Engineer: The surface this binder covers is mostly loops, with exposed hydrophobic side chains and prolines among acidic residues. It belongs to a beta-lactamase domain protein from Actinomycetes.

The target sequence is: MKVMKKSHACVRLEKDGQILVLDPGVFSEADAAVGADAILITHEHPDHFDEERLRAALEANPAAEIWTLRSVAEQVCAAFPGRVHTVGHGDTFTAVGFDVQVHGEWHAEIHPDVPPMTNVGYLIDGGKVFHPGDALTVPDRAVETLMLPVMPPWGKISEVIDYIREVKPQRAFDIHDALVTDLARPIYDSTLAALVGAEHLRLVSGESTAL

The starting design, a 65-residue helical minibinder, is: GPEEDVRRARELMDRIADAPDSPDAPALAKELKRLMRENPEEMIQYLPLINYVVFSADRAARARQ

Modelled complex:
Amino acid sequence: MKVMKKSHACVRLEKDGQILVLDPGVFSEADAAVGADAILITHEHPDHFDEERLRAALEANPAAEIWTLRSVAEQVCAAFPGRVHTVGHGDTFTAVGFDVQVHGEWHAEIHPDVPPMTNVGYLIDGGKVFHPGDALTVPDRAVETLMLPVMPPWGKISEVIDYIREVKPQRAFDIHDALVTDLARPIYDSTLAALVGAEHLRLVSGESTAL
Amino acid sequence: GPEEDVRRARELMDRIADAPDSPDAPALAKELKRLMRENPEEMIQYLPLINYVVFSADRAARARQ
Repeated sequence: MKVMKKSHACVRLEKDGQILVLDPGVFSEADAAVGADAILITHEHPDHFDEERLRAALEANPAAEIWTLRSVAEQVCAAFPGRVHTVGHGDTFTAVGFDVQVHGEWHAEIHPDVPPMTNVGYLIDGGKVFHPGDALTVPDRAVETLMLPVMPPWGKISEVIDYIREVKPQRAFDIHDALVTDLARPIYDSTLAALVGAEHLRLVSGESTAL
Repeated sequence: GPEEDVRRARELMDRIADAPDSPDAPALAKELKRLMRENPEEMIQYLPLINYVVFSADRAARARQ
């Protein structure tokens, strides 16, 4: 399996000539989801979900389909009839040869005065990859590669450290990283390196690696 | 250019925040997302506010249906 980072929270997974794309949002490249055979969306925030990115992908590949939670599915099902599947916490499905288990129900709390939002995480191929979206959900299965939300406005670095220590992945790649300035990046990276035993890796947009 | 697009985006955010249940709020949210796509470096600083006002408009639209 090969992972490619696109901007922010967008991740492309390739296995056996099949491409799965997670969270192509408004900060993702215009073609971030183009070539996808399947697309997964964790929640409805624009930085994880953009209908124009979905349209580009589904027009480029007539066989491509979307799996996502109800809040996103309701917004796009009329635009892409027969190509959008609603999933939720505890569901399992196969997307073009990727086995997927859905974990989590809620976006991390921003503040008690902000209405709660739903969010799901996707556990791919029995734990080879876990993409939590905007949550610190710990799946009930082992995780080899964690897509780690870094510098989220809804989380402290202490919460991120405790999260990766609880998940205990073999490696972690940064997501939600479009908010991190060049000045702030070394502070975050050095703190994680000092306090976490998992291999913490950064992929720049368009960079890929074998898993 | 980018400065004008940022000014327009701030105006749209204010209009949505003032009236998220307005019938035109979904169209304003769509235009706001377009401005983000076209100006990512200039707009990233507003991400939490954009996420809040877009969600407010979408929630209000769902409540009308």

Analyst: Every structure and outcome here is computed, and none is measured. Each variant is compared with the baseline, the best design so far. Edits always refer to the binder.

Engineer: Does the F55W+R59S variant bind more tightly or more loosely than the starting design?

Analyst: Far more loosely, by prediction, so the baseline stays. In the binder's fourth helix, Phe55 lies against target Glu44, Pro115, Pro116 and Met117, and Arg59 touches Pro115. The bulkier tryptophan loses Pro116, while the short serine makes no lasting contact. Either edit could be responsible.

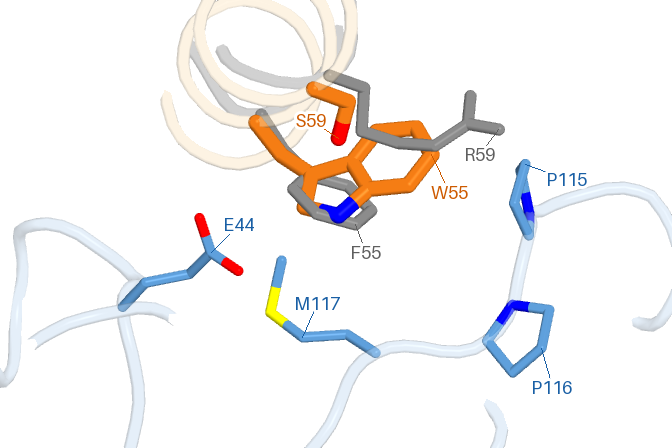
F55W+R59S near target Glu44, Pro115, Pro116 and Met117, with old side chains gray, new ones orange and target residues blue. Only one of the repeated predictions is pictured each time, with dashes for its possible hydrogen bonds; the text goes by what most predictions agree on, which may be fewer bonds.

Engineer: How does predicted affinity change with I44A+R59S?

Analyst: It falls, and the pair is dropped. Ile44, in the binder's third helix, meets target Phe27, Ala178 and Leu179, whereas alanine reaches only Phe27. Binder Ser59 again gives up target Pro115. Both edits remove packing, so their effects cannot be separated.

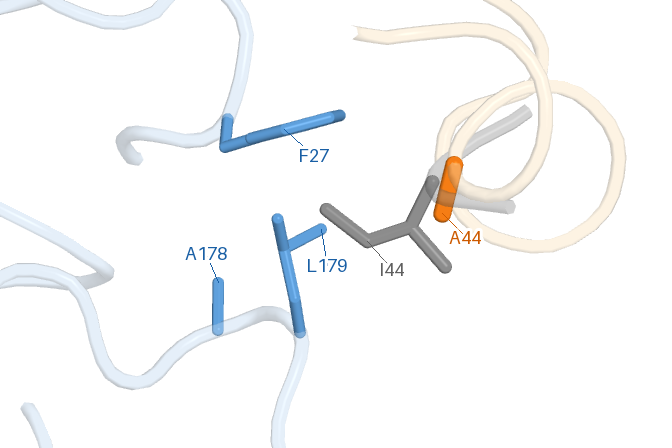
I44A beside target Phe27, Ala178 and Leu179.

Engineer: Is complex formation favoured or disfavoured by F55Y?

Analyst: Favoured in the prediction, and this becomes the baseline. Tyrosine keeps the phenylalanine's contacts and adds a hydrogen bond to the backbone of target Pro116. Offering a hydroxyl without changing the ring may be what helps in this design.

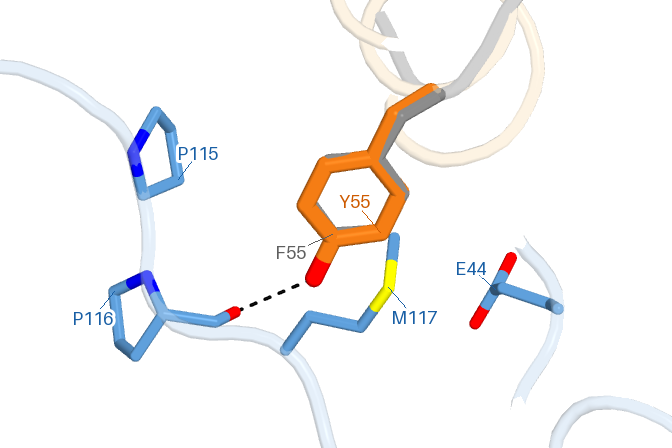
F55Y with target Glu44, Pro115, Pro116 and Met117.

Engineer: Does K33P tighten or loosen binding?

Analyst: Predicted binding is much looser, so Lys33 stays. Both side chains touch target Pro46, so the contacts do not explain it. The position lies in the binder's second helix, which proline, lacking a backbone amide hydrogen, may distort.

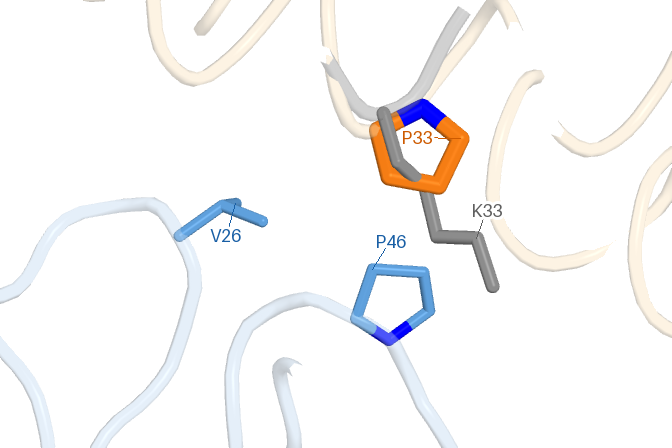
K33P near target Val26 and Pro46.

Engineer: Describe the change in predicted affinity from D58N.

Analyst: It rises, and the edit is kept. Asp58, in the binder's fourth helix, puts a negative charge near target Glu44. Asparagine is similar in size but neutral, and hydrogen-bonds to that glutamate, plausibly turning repulsion into attraction. Binder Lys33 also gains contact with target Val26, and binder Arg62 settles against target Ser71, hydrogen-bonding to its backbone.

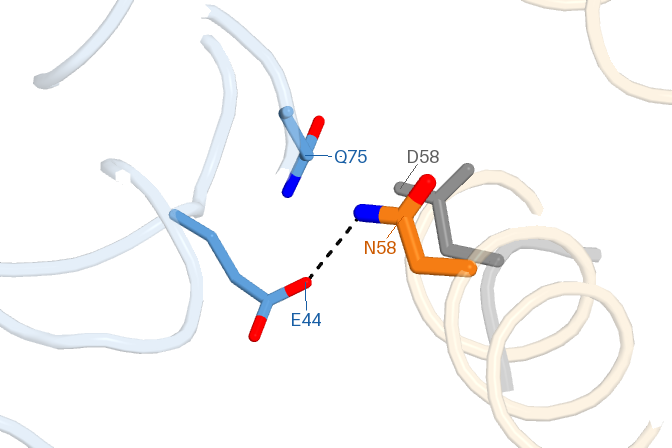
D58N with target Glu44 and Gln75.

Engineer: Does L47V+R62M favour or disfavour the complex?

Analyst: The complex is predicted to be strongly disfavoured, and neither edit is kept. Both sit in the fourth helix. Valine holds on to target Phe27 and Leu179 but loses Asp47. Methionine still touches target Glu74, yet forfeits the arginine's salt bridges to Glu44 and Glu74 and its contacts with Ser71. Binder Lys33 also leaves target Val26. Lost charge pairing is a likely cost, though valine may contribute.

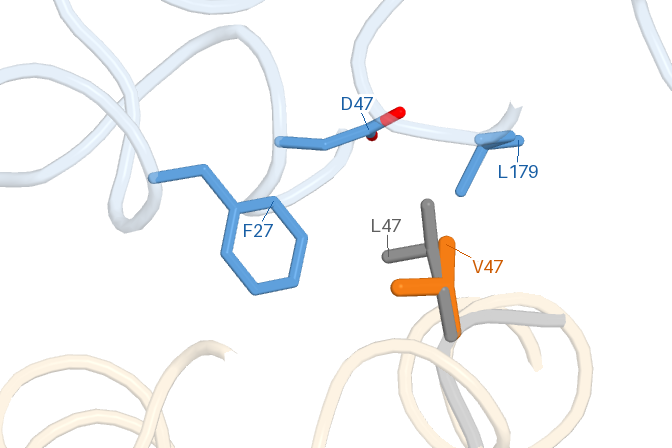
L47V beside target Phe27, Asp47 and Leu179.

Engineer: Is binding tighter or looser with A19E?

Analyst: Neither; it is expected to bind about as well, and the baseline stands. This binder loop position makes no stable target contact with either residue, which may explain the tolerance. Elsewhere, binder Arg62 loses its packing against target Glu74.

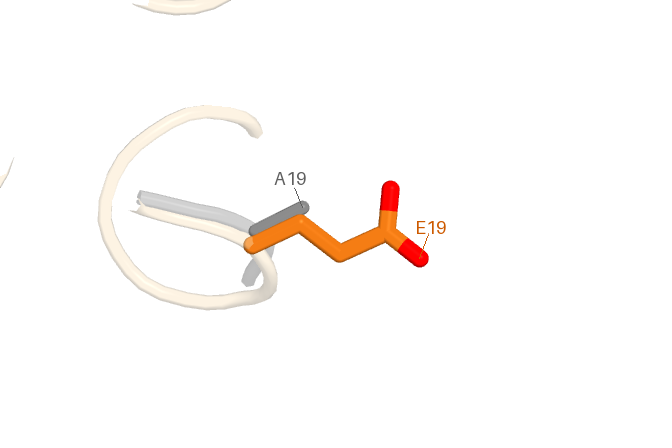
A19E, with no target residue close enough to draw.

Engineer: What happens to predicted affinity with N51L+Y55W?

Analyst: It falls steeply, so both edits are discarded. In the baseline, binder Asn51 rests on target His45 and hydrogen-bonds to Asp47, while binder Tyr55 bonds to the backbone of target Pro116. Leucine has no polar group, and tryptophan is larger and lacks the hydroxyl. The variant cannot be placed reliably on the target, so these are only possible causes.

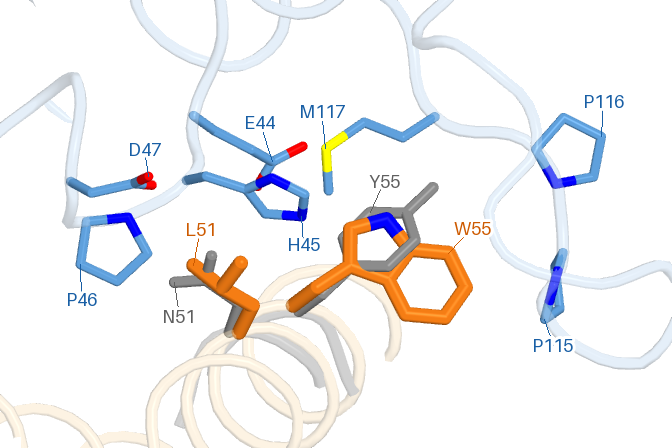
N51L+Y55W with target residues including His45, Asp47, Pro115 and Pro116.

Engineer: Is complex formation helped or hindered by I50A+R59L?

Analyst: Helped, according to the prediction, and both fourth-helix edits join the baseline. Binder position 50 has no persistent target contact before or after. Leu59 touches target Pro115 as arginine does, and a nonpolar side chain may suit that ring better, but neither edit is tested alone. The gain comes although binder Pro40, Tyr55 and Arg62 lose packing against target Phe27, Pro116 and Glu74, respectively.

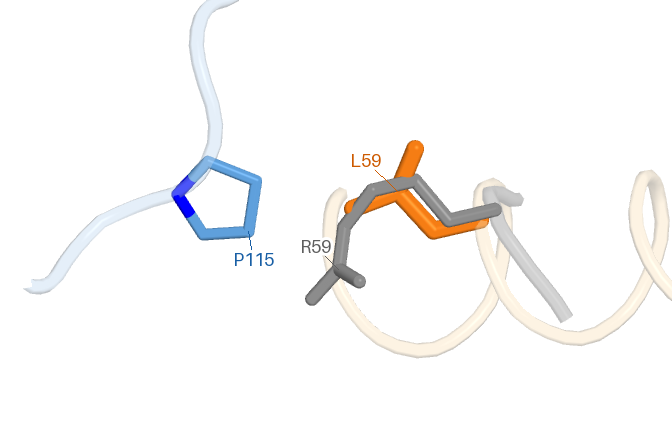
R59L beside target Pro115.

Engineer: Does M36R+R37W bind more tightly or more loosely than the baseline?

Analyst: Much more loosely, as modelled, and it is set aside. In the binder's second helix, Met36 covers target Val26 and Phe27. Its neighbour Arg37 lies against target Val26, Asp50, Glu52 and the like-charged Arg53, forming a salt bridge with Asp50. The edits put charge at a hydrophobic spot and remove that bridge's positive partner. Either might hurt, but the variant has no dependable bound arrangement to inspect.

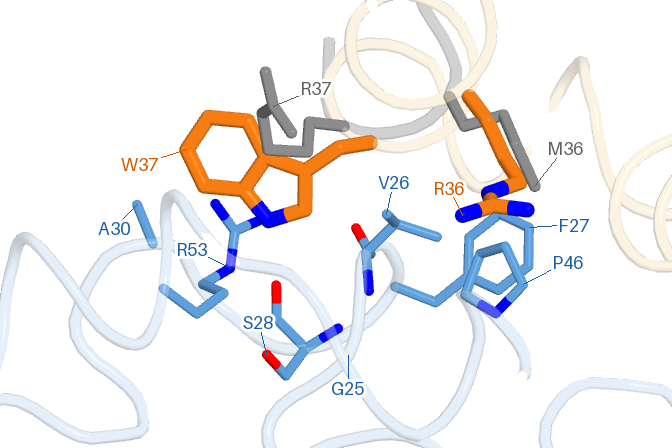
M36R+R37W laid onto the earlier design's pose, near target Val26, Phe27, Pro46 and Arg53.

Engineer: How does predicted affinity respond to V54I?

Analyst: It holds steady, so Val54 remains. Either side chain reaches from the binder's fourth helix to target Pro46, suggesting room for the extra carbon. Binder Pro40 and Tyr55 regain packing with target Phe27 and Pro116, without evident benefit.

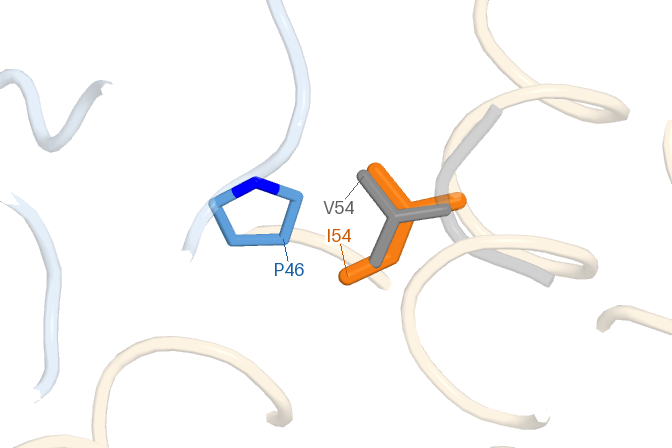
V54I beside target Pro46.

Engineer: Is the complex favoured or disfavoured by M36R alone?

Analyst: Heavily disfavoured in the prediction, so Met36 stays. Again the binder's placement is too uncertain to give new contacts. Target Val26 and Phe27 probably suit methionine because they are nonpolar and cannot compensate for burying a charge. This edit suffices for a large loss, which leaves the separate effect of R37W unknown.

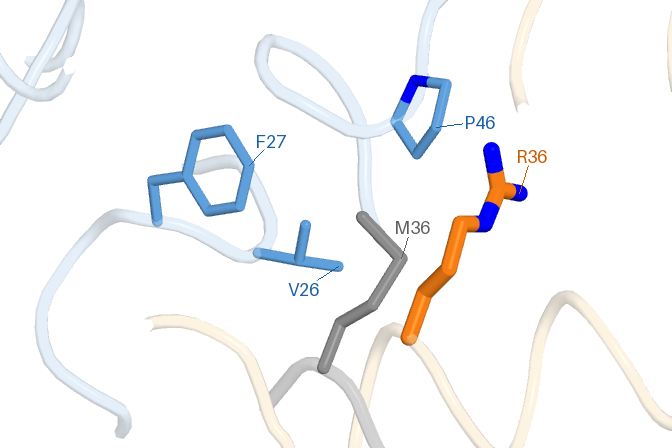
M36R with target Val26, Phe27 and Pro46.

Engineer: Would I44T+Y55F bind more tightly or more loosely?

Analyst: About equally well, by prediction, and the baseline is unchanged. Threonine keeps target Phe27 but loses Ala178 and Leu179. Phenylalanine trades the hydrogen bond to target Pro116 for packing against it. Alanine at binder position 44 sheds the same contacts as threonine, which hints that R59S matters in the earlier I44A+R59S loss.

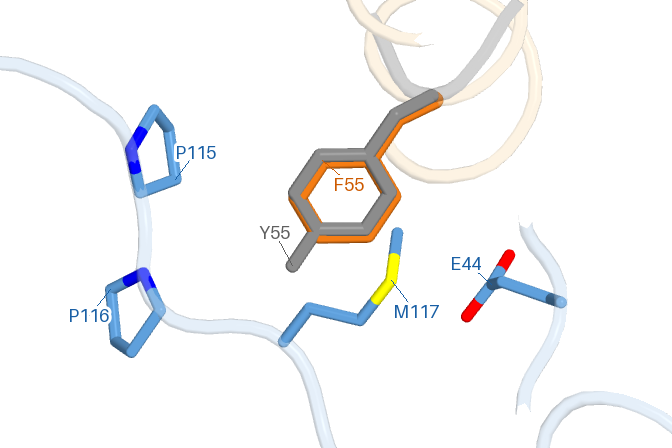
Y55F with target Glu44, Pro115, Pro116 and Met117.

Engineer: Describe what R37H+L47M does to predicted affinity.

Analyst: It falls, so neither edit carries forward. Methionine preserves leucine's contacts with target Phe27, Asp47 and Leu179. Histidine touches target Ala30 and Arg53 and hydrogen-bonds to Asp50 and Arg53, but gives up the salt bridge and the packing against Val26, Asp50 and Glu52. Those losses may outweigh relief from repulsion by Arg53, although a cost from methionine cannot be excluded.

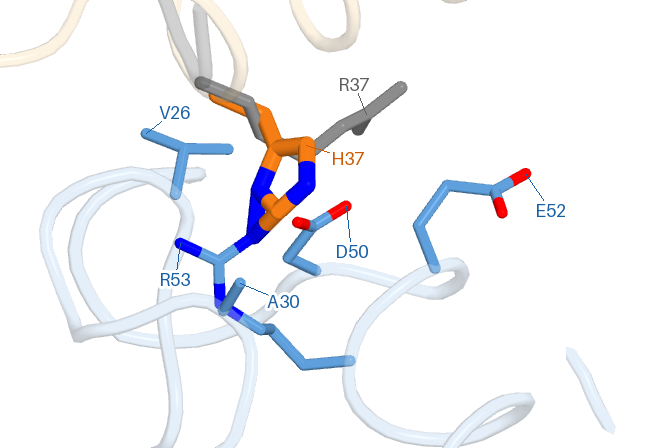
R37H among target Val26, Ala30, Asp50, Glu52 and Arg53.

Engineer: Does Y55F by itself favour or disfavour complex formation?

Analyst: Neither; predicted formation is essentially unaffected, and Tyr55 stays. The hydrogen bond to target Pro116 disappears, while packing against that proline returns, as does contact between binder Pro40 and target Phe27. These may offset each other. Tyrosine's earlier advantage therefore seems to depend on the surrounding design.

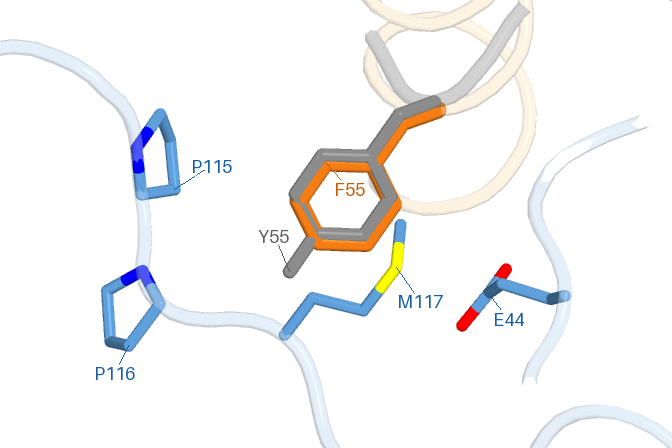
Y55F beside target Glu44, Pro115, Pro116 and Met117.

Engineer: Which design comes out best overall?

Analyst: The one carrying I50A+F55Y+D58N+R59L. It is predicted to bind far better than the start, with a confidently modelled interface.

Its sequence is: GPEEDVRRARELMDRIADAPDSPDAPALAKELKRLMRENPEEMIQYLPLANYVVYSANLAARARQ

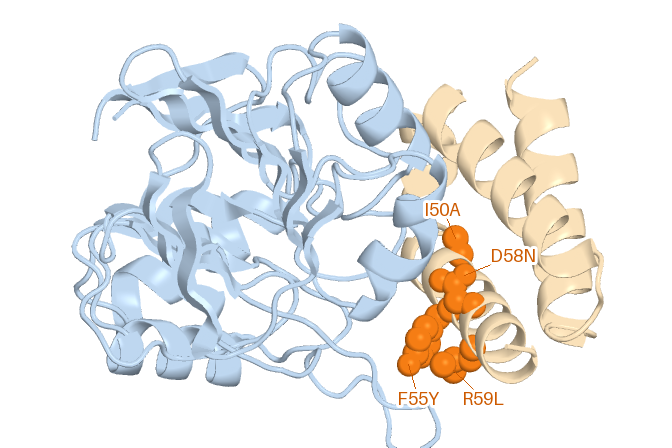
The final complex, with the target pale blue, the binder pale orange and side chains that differ from the start as orange spheres.

Engineer: What does this target want from a binder?

Analyst: The predictions favour nonpolar side chains over its hydrophobic loop residues: binder Met36 on target Val26 and Phe27, binder Leu47 on target Phe27 and Leu179, and valine or isoleucine at binder position 54 on target Pro46. Along target Pro115 to Met117, they favour tyrosine or phenylalanine at binder position 55, with Leu59 nearby, though leucine's gain is seen only alongside I50A. Binder position 44 appears to tolerate threonine.

At the acidic residues, they favour positive or neutral polar partners. Binder Arg37 pairs with target Asp50, and binder Arg62 with target Glu44 and Glu74. Binder Asn51 and Asn58 hydrogen-bond to target Asp47 and Glu44, respectively. Of these, only Asn58 is supported by a lone edit.

The clearest things to avoid in the binder are arginine at 36, proline at helical position 33 and a negative charge at 58. Tryptophan at 55 and serine at 59 are also suspect, since every variant carrying either is predicted to bind worse, though always with a second edit present.